# Editing a nanobody against a DUF177 domain-containing protein

The target, a DUF177 domain-containing protein from Flavobacteriales: MSNRFQITDYDIVFSGLKEGEHNYIFNIRDTFLKNFSFNELKNVDIKVNSTFTKKNSLMKLNLKGKGSYKLTCDISNEEFSYKVNSELNYVIKFGENYNDDNDQYVIIPRNSYKFNVAKSIYEMIVLSIPQKRLHPGVIDGSLNSKTMKILNQLSPGSKKTLTDPRWNKLKDYL

The starting binder, a 114-residue nanobody: QVQLVETGGGLVQPGGSLRLSCTASGFPFGISLSTWYRQAPGKQRELVAVIDQSGTIPNYTDSVRGRFTISRDNTKNMVYLQMNSLKPEDTAVYYCNVQGTSSWGQGTQVTVSS

Predicted starting complex, target first:
């Protein structure tokens, strides 16, 4: 079974489709992101359900990404699985290059026969990555790690330890 | 056809700042994600920053996080990249892009050298 990334696997060929809804599934793994030279995530497992709706003069595209990838906690340094639920919607019209009155439309040339979604999926995944990466066990206090034990010893009642960078980092999150 | 125009590049010393601007003819930025990519000599074009349609949710690659800020002004149809604390490793041609197009502009050269 080949795991090679091929950009054409992400083409939606709409010429020849009947009007109505058409569904596509894209399974996103680490190899997909490596093709974009993006190595910041581990164990990527995202299913993208795409609904492409063809109408006479326009097309609609919905991309729904659900799954997970592994992140490292900014405070405890523990790895954790982060659940992702992302969505993009837009409308595609045939037309000329300029249309300043249609805020919700992507314009493609009249002779187009396909729409490739790979870059859109990639950018949606990058946007989904949380800026503050916090293990759920840090939030609810269930994580029993060396780092959390140290942070608990630095509780607000200790003047000697209030300048510890790890304590300041946790305070920024809270 | 979408035409993307990047401006604001230049030669700066390490630790300096630049602000890049992007305009697009024939495409309103407010309908899609907007991005900045860069390409250093001999390297593949790589994503630097992404921002949602409203300009409220940005994200960045780890190599630039905390130093670069992407923003957009949909009323002016502009996308920006504020680059602070520049390093020699940031030397590249910078490109803006929008969802739904495979077209690229000429880009704007950023060179960070002492």
């Amino acid at each position: 079974m080949s795991n090679r990334f091929q950009i054409t696997d992400y083409d939606i060929v709409f010429s020849g489709l009947k009007e109505g809804e058409h569904n596509y599934i894209f399974n996103i793994r680490d190899t997909f992101l490596k093709n974009f030279s993006f190595n910041e995530l581990k164990n990527v497992d995202i299913k993208v359900n795409s609904t492409f709706t063809k109408k006479n003069s326009l097309m609609k595209l919905n991309l729904k990404g659900k799954g997970s990838y592994k992140l490292t906690c900014d405070i405890s340094n523990e790895e954790f699985s982060y659940k992702v639920n992302s969505e993009l919607n837009y409308v595609i019209k045939f037309g000329e290059n300029y249309n300043d009155d249609n805020d919700q439309y992507v314009i493609i040339p009249r002779n187009s026969y396909k729409f490739n979604v790979a870059k859109s999926i990639y950018e949606m995944i990058v946007l989904s990555i949380p800026q503050k990466r916090l293990h759920p066990g840090v939030i609810d206090g269930s994580l029993n790690s060396k780092t959390m034990k140290i942070l608990n010893q630095l509780s607000p009642g200790s003047k000697k330890t209030l300048t510890d960078p790890r304590w300041n980092k946790l305070k920024d999150y809270l | 056809q979408v035409q993307l125009v990047e401006t604001g590049g230049g030669l700066v010393q390490p630790g300096g700042s630049l602000r890049l601007s992007c305009t697009a003819s024939g495409f309103p930025f407010g309908i899609s994600l907007s991005t900045w990519y860069r390409q250093a000599p001999g390297k593949q074009r790589e994503l630097v920053a992404v921002i949602d349609q409203s300009g409220t949710i940005p994200n960045y690659t780890d190599s630039v996080r905390g130093r670069f800020t992407i923003s957009r002004d949909n009323t002016k149809n502009m996308v920006y990249l504020q680059m602070n604390s520049l390093k020699p490793e940031d030397t590249a041609v910078y490109y803006c892009n929008v969802q739904g197009t495979s077209s690229w502009g000429q880009g704007t050269q950023v060179t960070v050298s002492s």

The site centres on the target helix that carries Lys119, Ser120, Tyr122, Glu123, Val126 and Leu127. Beside it lie strands bearing Leu88, Tyr90 and Val106, which CDR1 and CDR3 approach. The binder's framework meets the helix and extends to target Phe38 and Glu40. Numbering is sequential along each chain and follows no antibody scheme.

All structures and binding changes here come from computational prediction, and none is measured.

## CDR1 and CDR3 along the target's strands

The first mutant carries Phe27His, in CDR1, where the phenylalanine rests against target Val106. The change seems to help predicted binding. His27 only grazes target Val106 and Ile107, so added contact does not explain the gain; a smaller, more polar residue may simply suit this edge. The mutant becomes the running best.

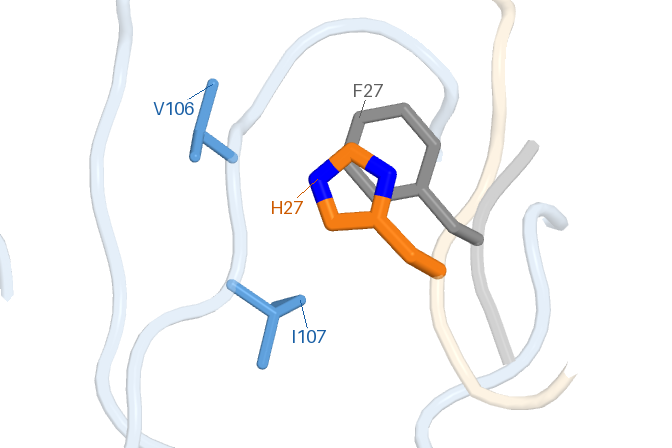
Phe27His near target Val106 and Ile107, with the old side chain gray, the new one orange and target residues blue. Here and below, any dashes link polar atoms that lie close in one sampled model; the description keeps to bonds found in a majority of the models.

Gly100Ser adds a side chain in CDR3, where glycine only brushes target Val106, Ile107, Ile108 and Phe115. The prediction flags a possible affinity gain. Ser100 hydrogen-bonds to target Tyr90 and Glu123 and sits against Ser120. Binder Gln99 shifts from target Tyr90 and Ser120 to Val106 and the Ile107 backbone, while binder Tyr37 meets target Lys119. The new hydroxyl probably helps by tying the loop to both strand and helix. The edit is carried forward.

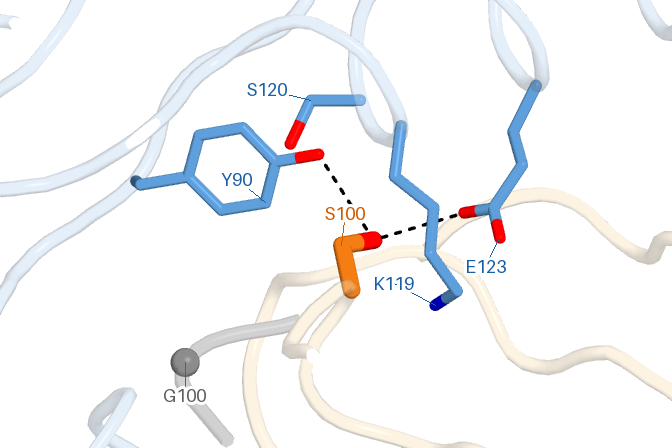
Gly100Ser, with the old binder laid onto the new pose, near target Tyr90, Lys119, Ser120 and Glu123.

Ile31Ser replaces a CDR1 side chain that lies against target Tyr90, Val91 and Gln104. The computed verdict is an equivalent binder. Ser31 keeps only the Gln104 contact, which suggests that the isoleucine's hydrophobic bulk contributes little. The running best retains Ile31.

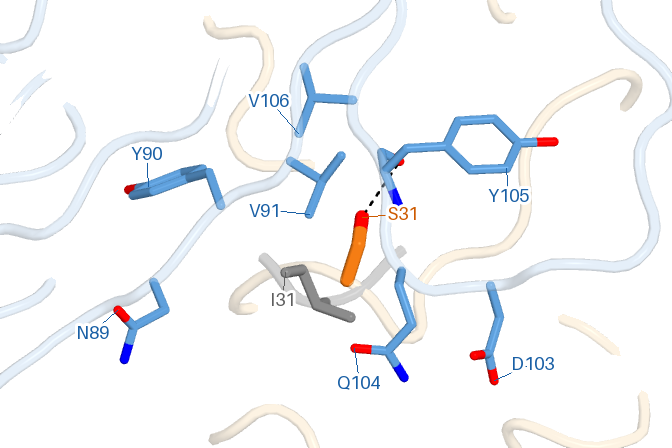
Ile31Ser among target residues including Tyr90, Val91 and Gln104.

Next door, Ser32Arg alters a residue that touches target Tyr90. Incorporating it is predicted to reduce affinity sharply. Arg32 reaches both Tyr90 and Val106, but binder Gln99 loses its hydrogen bond to the target Ile107 backbone, and binder Ser100 loses its bond to Tyr90. The long, charged side chain appears to gain contact at CDR3's expense, and Ser32 stays.

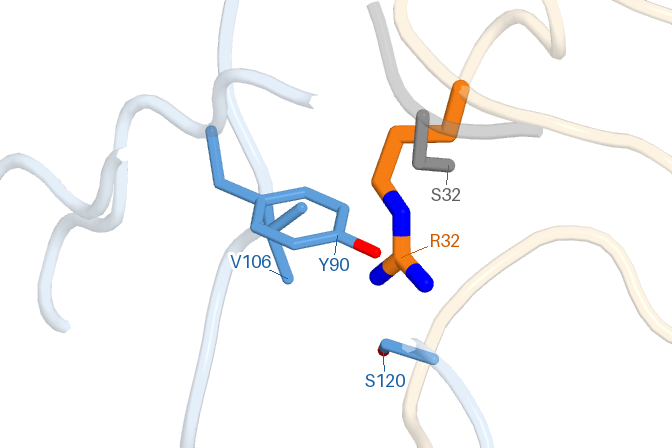
Ser32Arg beside target Tyr90, Val106 and Ser120.

Gln99Asn shortens a CDR3 amide that contacts target Val106 and hydrogen-bonds to the Ile107 backbone. With the running best as the baseline, it raises predicted affinity. Asn99 keeps Val106 but gives up the backbone bond. Binder Ser100 gains a hydrogen bond to target Ser120, while binder Tyr37 leaves Lys119. A shorter side chain may let the loop settle more closely on the helix. This edit joins Phe27His and Gly100Ser in the running best.

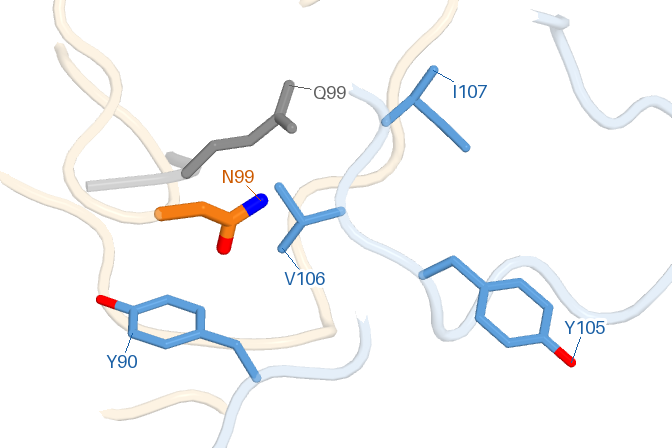
Gln99Asn beside target Tyr90, Tyr105, Val106 and Ile107.

Ile31Ser returns in this new background, where the isoleucine touches target Gln104, Tyr105 and Val106. The change seems to do little to predicted binding. Ser31 keeps Gln104 and Tyr105 and hydrogen-bonds to the latter's backbone. Binder Asn99 leaves Val106 to bond with target Tyr90 and Ser120, while Ser100 loses its Tyr90 bond and its packing against Ser120. These exchanges may cancel out, and Ile31 remains.

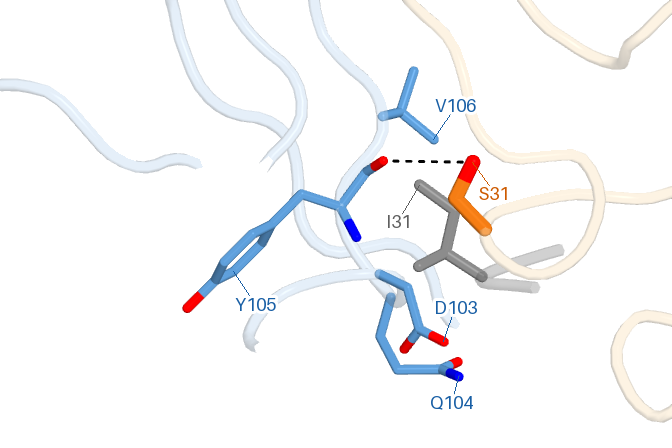
Ile31Ser beside target Asp103, Gln104, Tyr105 and Val106.

Asn99Arg puts a long, positive side chain where asparagine rests on target Val106. The prediction flags a possible large loss of affinity. Arg99 only skims target Val106 and Lys119. Although binder His27, Leu33 and Tyr37 pick up contacts, Ile31 loses Val106 and Ser100 loses its bond to Ser120. Asparagine thus outperforms both longer residues at this position, suggesting limited room; repulsion from Lys119 may add to arginine's cost. Asn99 is kept.

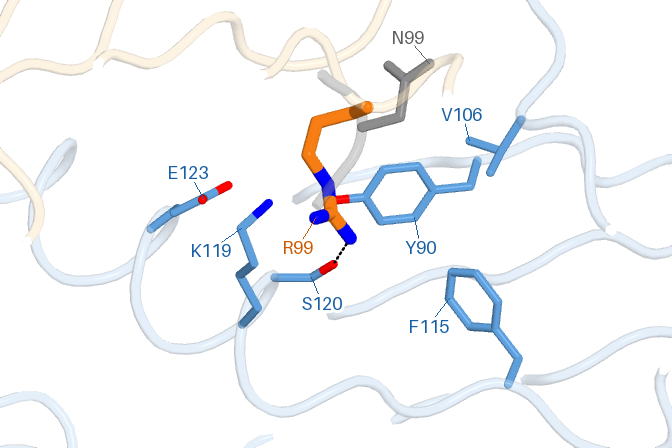
Asn99Arg among target residues including Tyr90, Val106, Lys119 and Ser120.

Thr101Leu changes a CDR3 residue whose backbone hydrogen-bonds to target Lys119. The verdict is a binder of about equal predicted strength. Leu101 nestles against target Tyr90, Ile92, Val106 and Phe115, and binder Tyr37 meets Lys119, but the bonds to that lysine from binder positions 97 and 101 disappear. Hydrophobic packing plausibly just repays the lost polar contacts. The edit is not adopted.

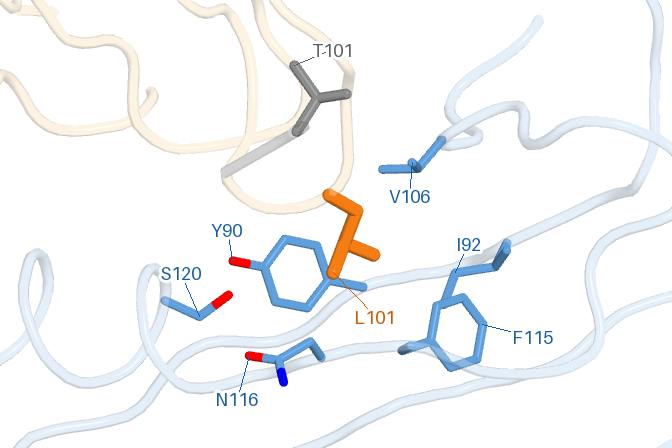
Thr101Leu among target residues including Tyr90, Ile92, Val106 and Phe115.

Back in CDR1, Pro28Thr replaces a ring that leans on target Asp103. Incorporating it is not expected to alter affinity appreciably. Thr28 loses that contact and makes only glancing ones with target Tyr105 and Ile107, so the proline's packing appears dispensable. The running best is unchanged.

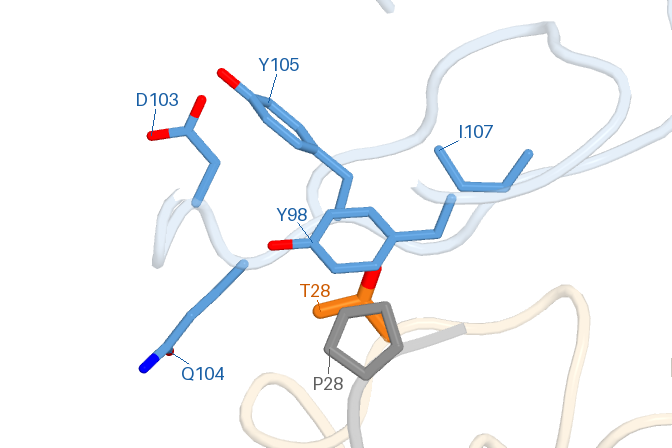
Pro28Thr among target residues including Asp103, Tyr105 and Ile107.

## Around target Leu127 and Glu123

Asp52Arg reverses the charge of a CDR2 residue that scarcely reaches target Leu127. Relative to the running best, it greatly lowers predicted affinity. The mutant cannot be placed reliably on the target, so no new contacts can be read. Arginine's bulk or charge may disturb CDR2, but the aspartate's slight contact does not explain the loss. Asp52 stays.

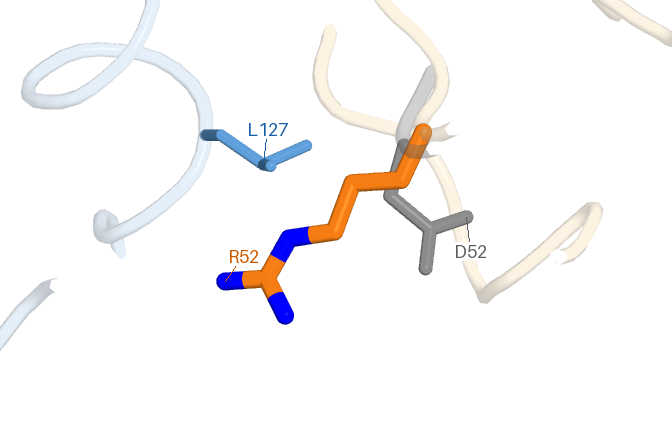
Asp52Arg, laid onto the earlier design's pose, near target Leu127.

Asn59Ile replaces a CDR2 amide that hydrogen-bonds to the backbone of target Val126, Leu127 and Ile129 and also lies against Leu127. The change seems to hurt predicted binding severely. No dependable bound arrangement emerges. Backbone groups at a helix end often need polar partners, and isoleucine's side chain cannot hydrogen-bond, so the edit probably removes an anchor. Asn59 is retained.

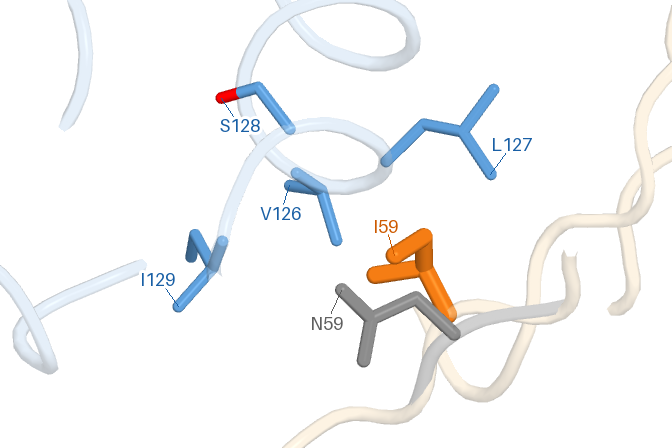
Asn59Ile, laid onto the earlier design's pose, near target Val126, Leu127, Ser128 and Ile129.

Leu33Asn introduces an amide in CDR1, where leucine fits against target Leu88 and Glu123. A possible large drop in computed affinity is flagged. Asn33 touches target Leu127 instead, and binder Ser32 parts from target Tyr90. Since leucine and asparagine are similarly branched, the likely cause is the loss of a nonpolar partner for Leu88. The edit is discarded.

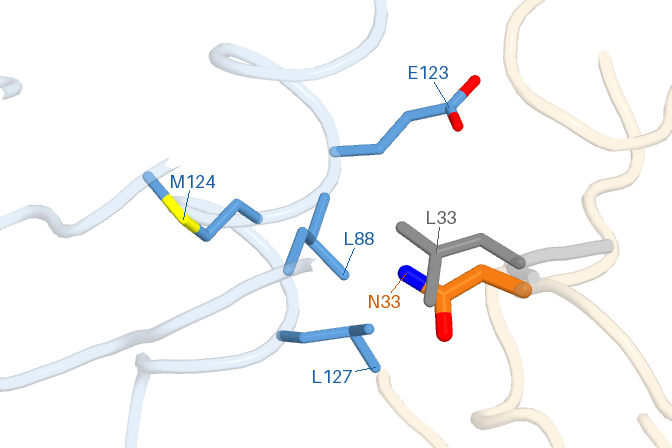
Leu33Asn beside target Leu88, Glu123, Met124 and Leu127.

## The strand edge and target Lys119

His27Asp places a negative charge where histidine now contacts target Ile107. The modelled verdict is a comparable binder. Asp27 touches target Val106 and hydrogen-bonds to the Ile107 backbone. Aspartate matches histidine, which surpasses phenylalanine, consistent with a preference for smaller polar residues here. His27 remains in the running best.

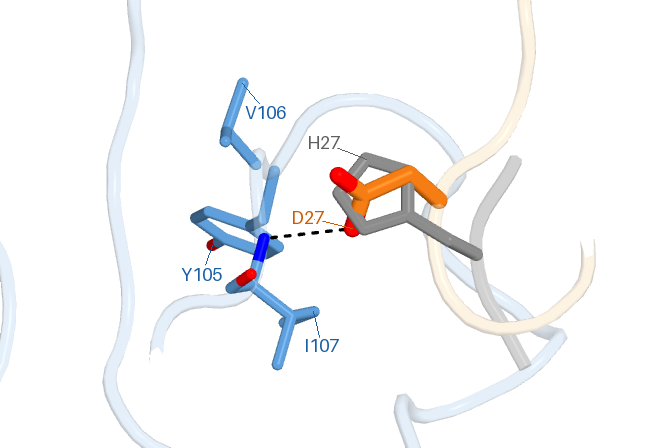
His27Asp beside target Tyr105, Val106 and Ile107.

Thr101Arg revisits the position whose backbone bonds to target Lys119. Incorporating it is expected to reduce affinity greatly. The prediction yields no trustworthy placement of the binder. Because the bulky leucine is tolerated here, a positive charge near Lys119, or arginine's extra reach, is a likelier cause than the loss of threonine itself. Thr101 stays.

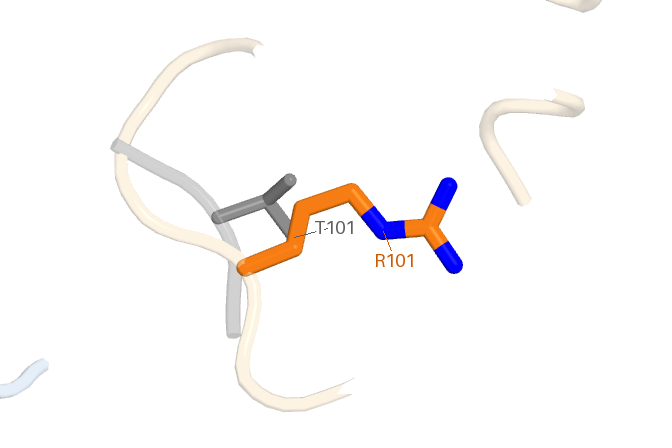
Thr101Arg, laid onto the earlier design's pose, with no target residue close enough to be drawn.

Asn97His changes a residue at the base of the binder's CDR3 that hydrogen-bonds to target Lys119. Against the running best, it lowers predicted affinity. His97 keeps that bond and also presses against the lysine. However, binder Asn99 moves from target Val106 to Tyr90 and Ser120, and binder Ser100 loses its hydrogen bonds to both. The larger ring may push the loop out of position, and the edit is dropped.

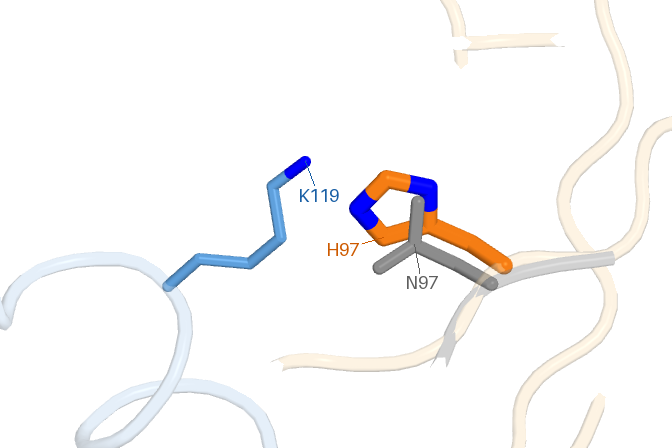
Asn97His beside target Lys119.

## The margins of CDR2 and CDR1

Ile51Val trims a CDR2 side chain in faint contact with target Leu127. The change seems to make little difference to predicted binding. Val51 has no consistent target contact, although binder Tyr37 gains one with Lys119. This side chain probably contributes little to the interface, and Ile51 is kept.

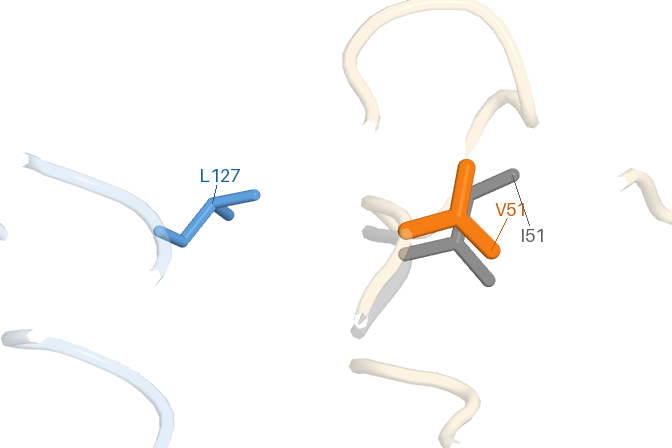
Ile51Val near target Leu127.

Pro28Ala substitutes a methyl group for the ring resting on target Asp103. The prediction flags it as possibly neutral for affinity. Ala28 preserves the Asp103 contact. Together with the threonine mutant, this suggests that the position does not need proline's rigidity. The running best stands.

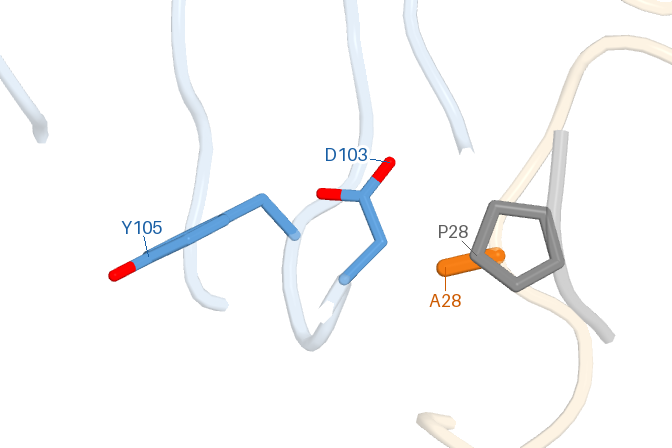
Pro28Ala beside target Asp103 and Tyr105.

## The whole interface

The overall best design combines Phe27His, Gln99Asn and Gly100Ser. It is predicted to bind far better than the starting nanobody, and its interface is modelled with confidence.

Its sequence: QVQLVETGGGLVQPGGSLRLSCTASGHPFGISLSTWYRQAPGKQRELVAVIDQSGTIPNYTDSVRGRFTISRDNTKNMVYLQMNSLKPEDTAVYYCNVNSTSSWGQGTQVTVSS

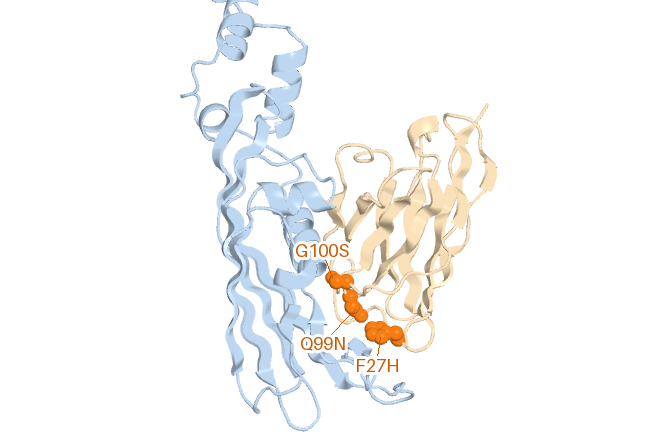
The final complex, with the target pale blue, the binder pale orange and the side chains that differ from the start as orange spheres.

The predictions favor compact polar side chains in CDR3. Binder Ser100 hydrogen-bonds to target Tyr90, Ser120 and Glu123, flanked by Asn99 against target Val106 and Asn97 bonded to target Lys119. They also favor a hydrophobic Leu33 facing target Leu88, and an amide at binder position 59 for the backbone at the helix end. Framework residues Tyr37, Gln44, Leu47 and Asp62 extend the interface, but no mutant tests their importance.

Binder position 27 does well with polar histidine or aspartate, while positions 28, 31 and 51 tolerate the substitutions tried, and position 101 accepts leucine. The predictions argue against arginine at binder positions 32, 52, 99 and 101, histidine at 97, and swapping the nonpolar character of 33 or the polar character of 59. Extra contact is unlikely to pay when it comes from a larger side chain that displaces the hydrogen bonds of Ser100.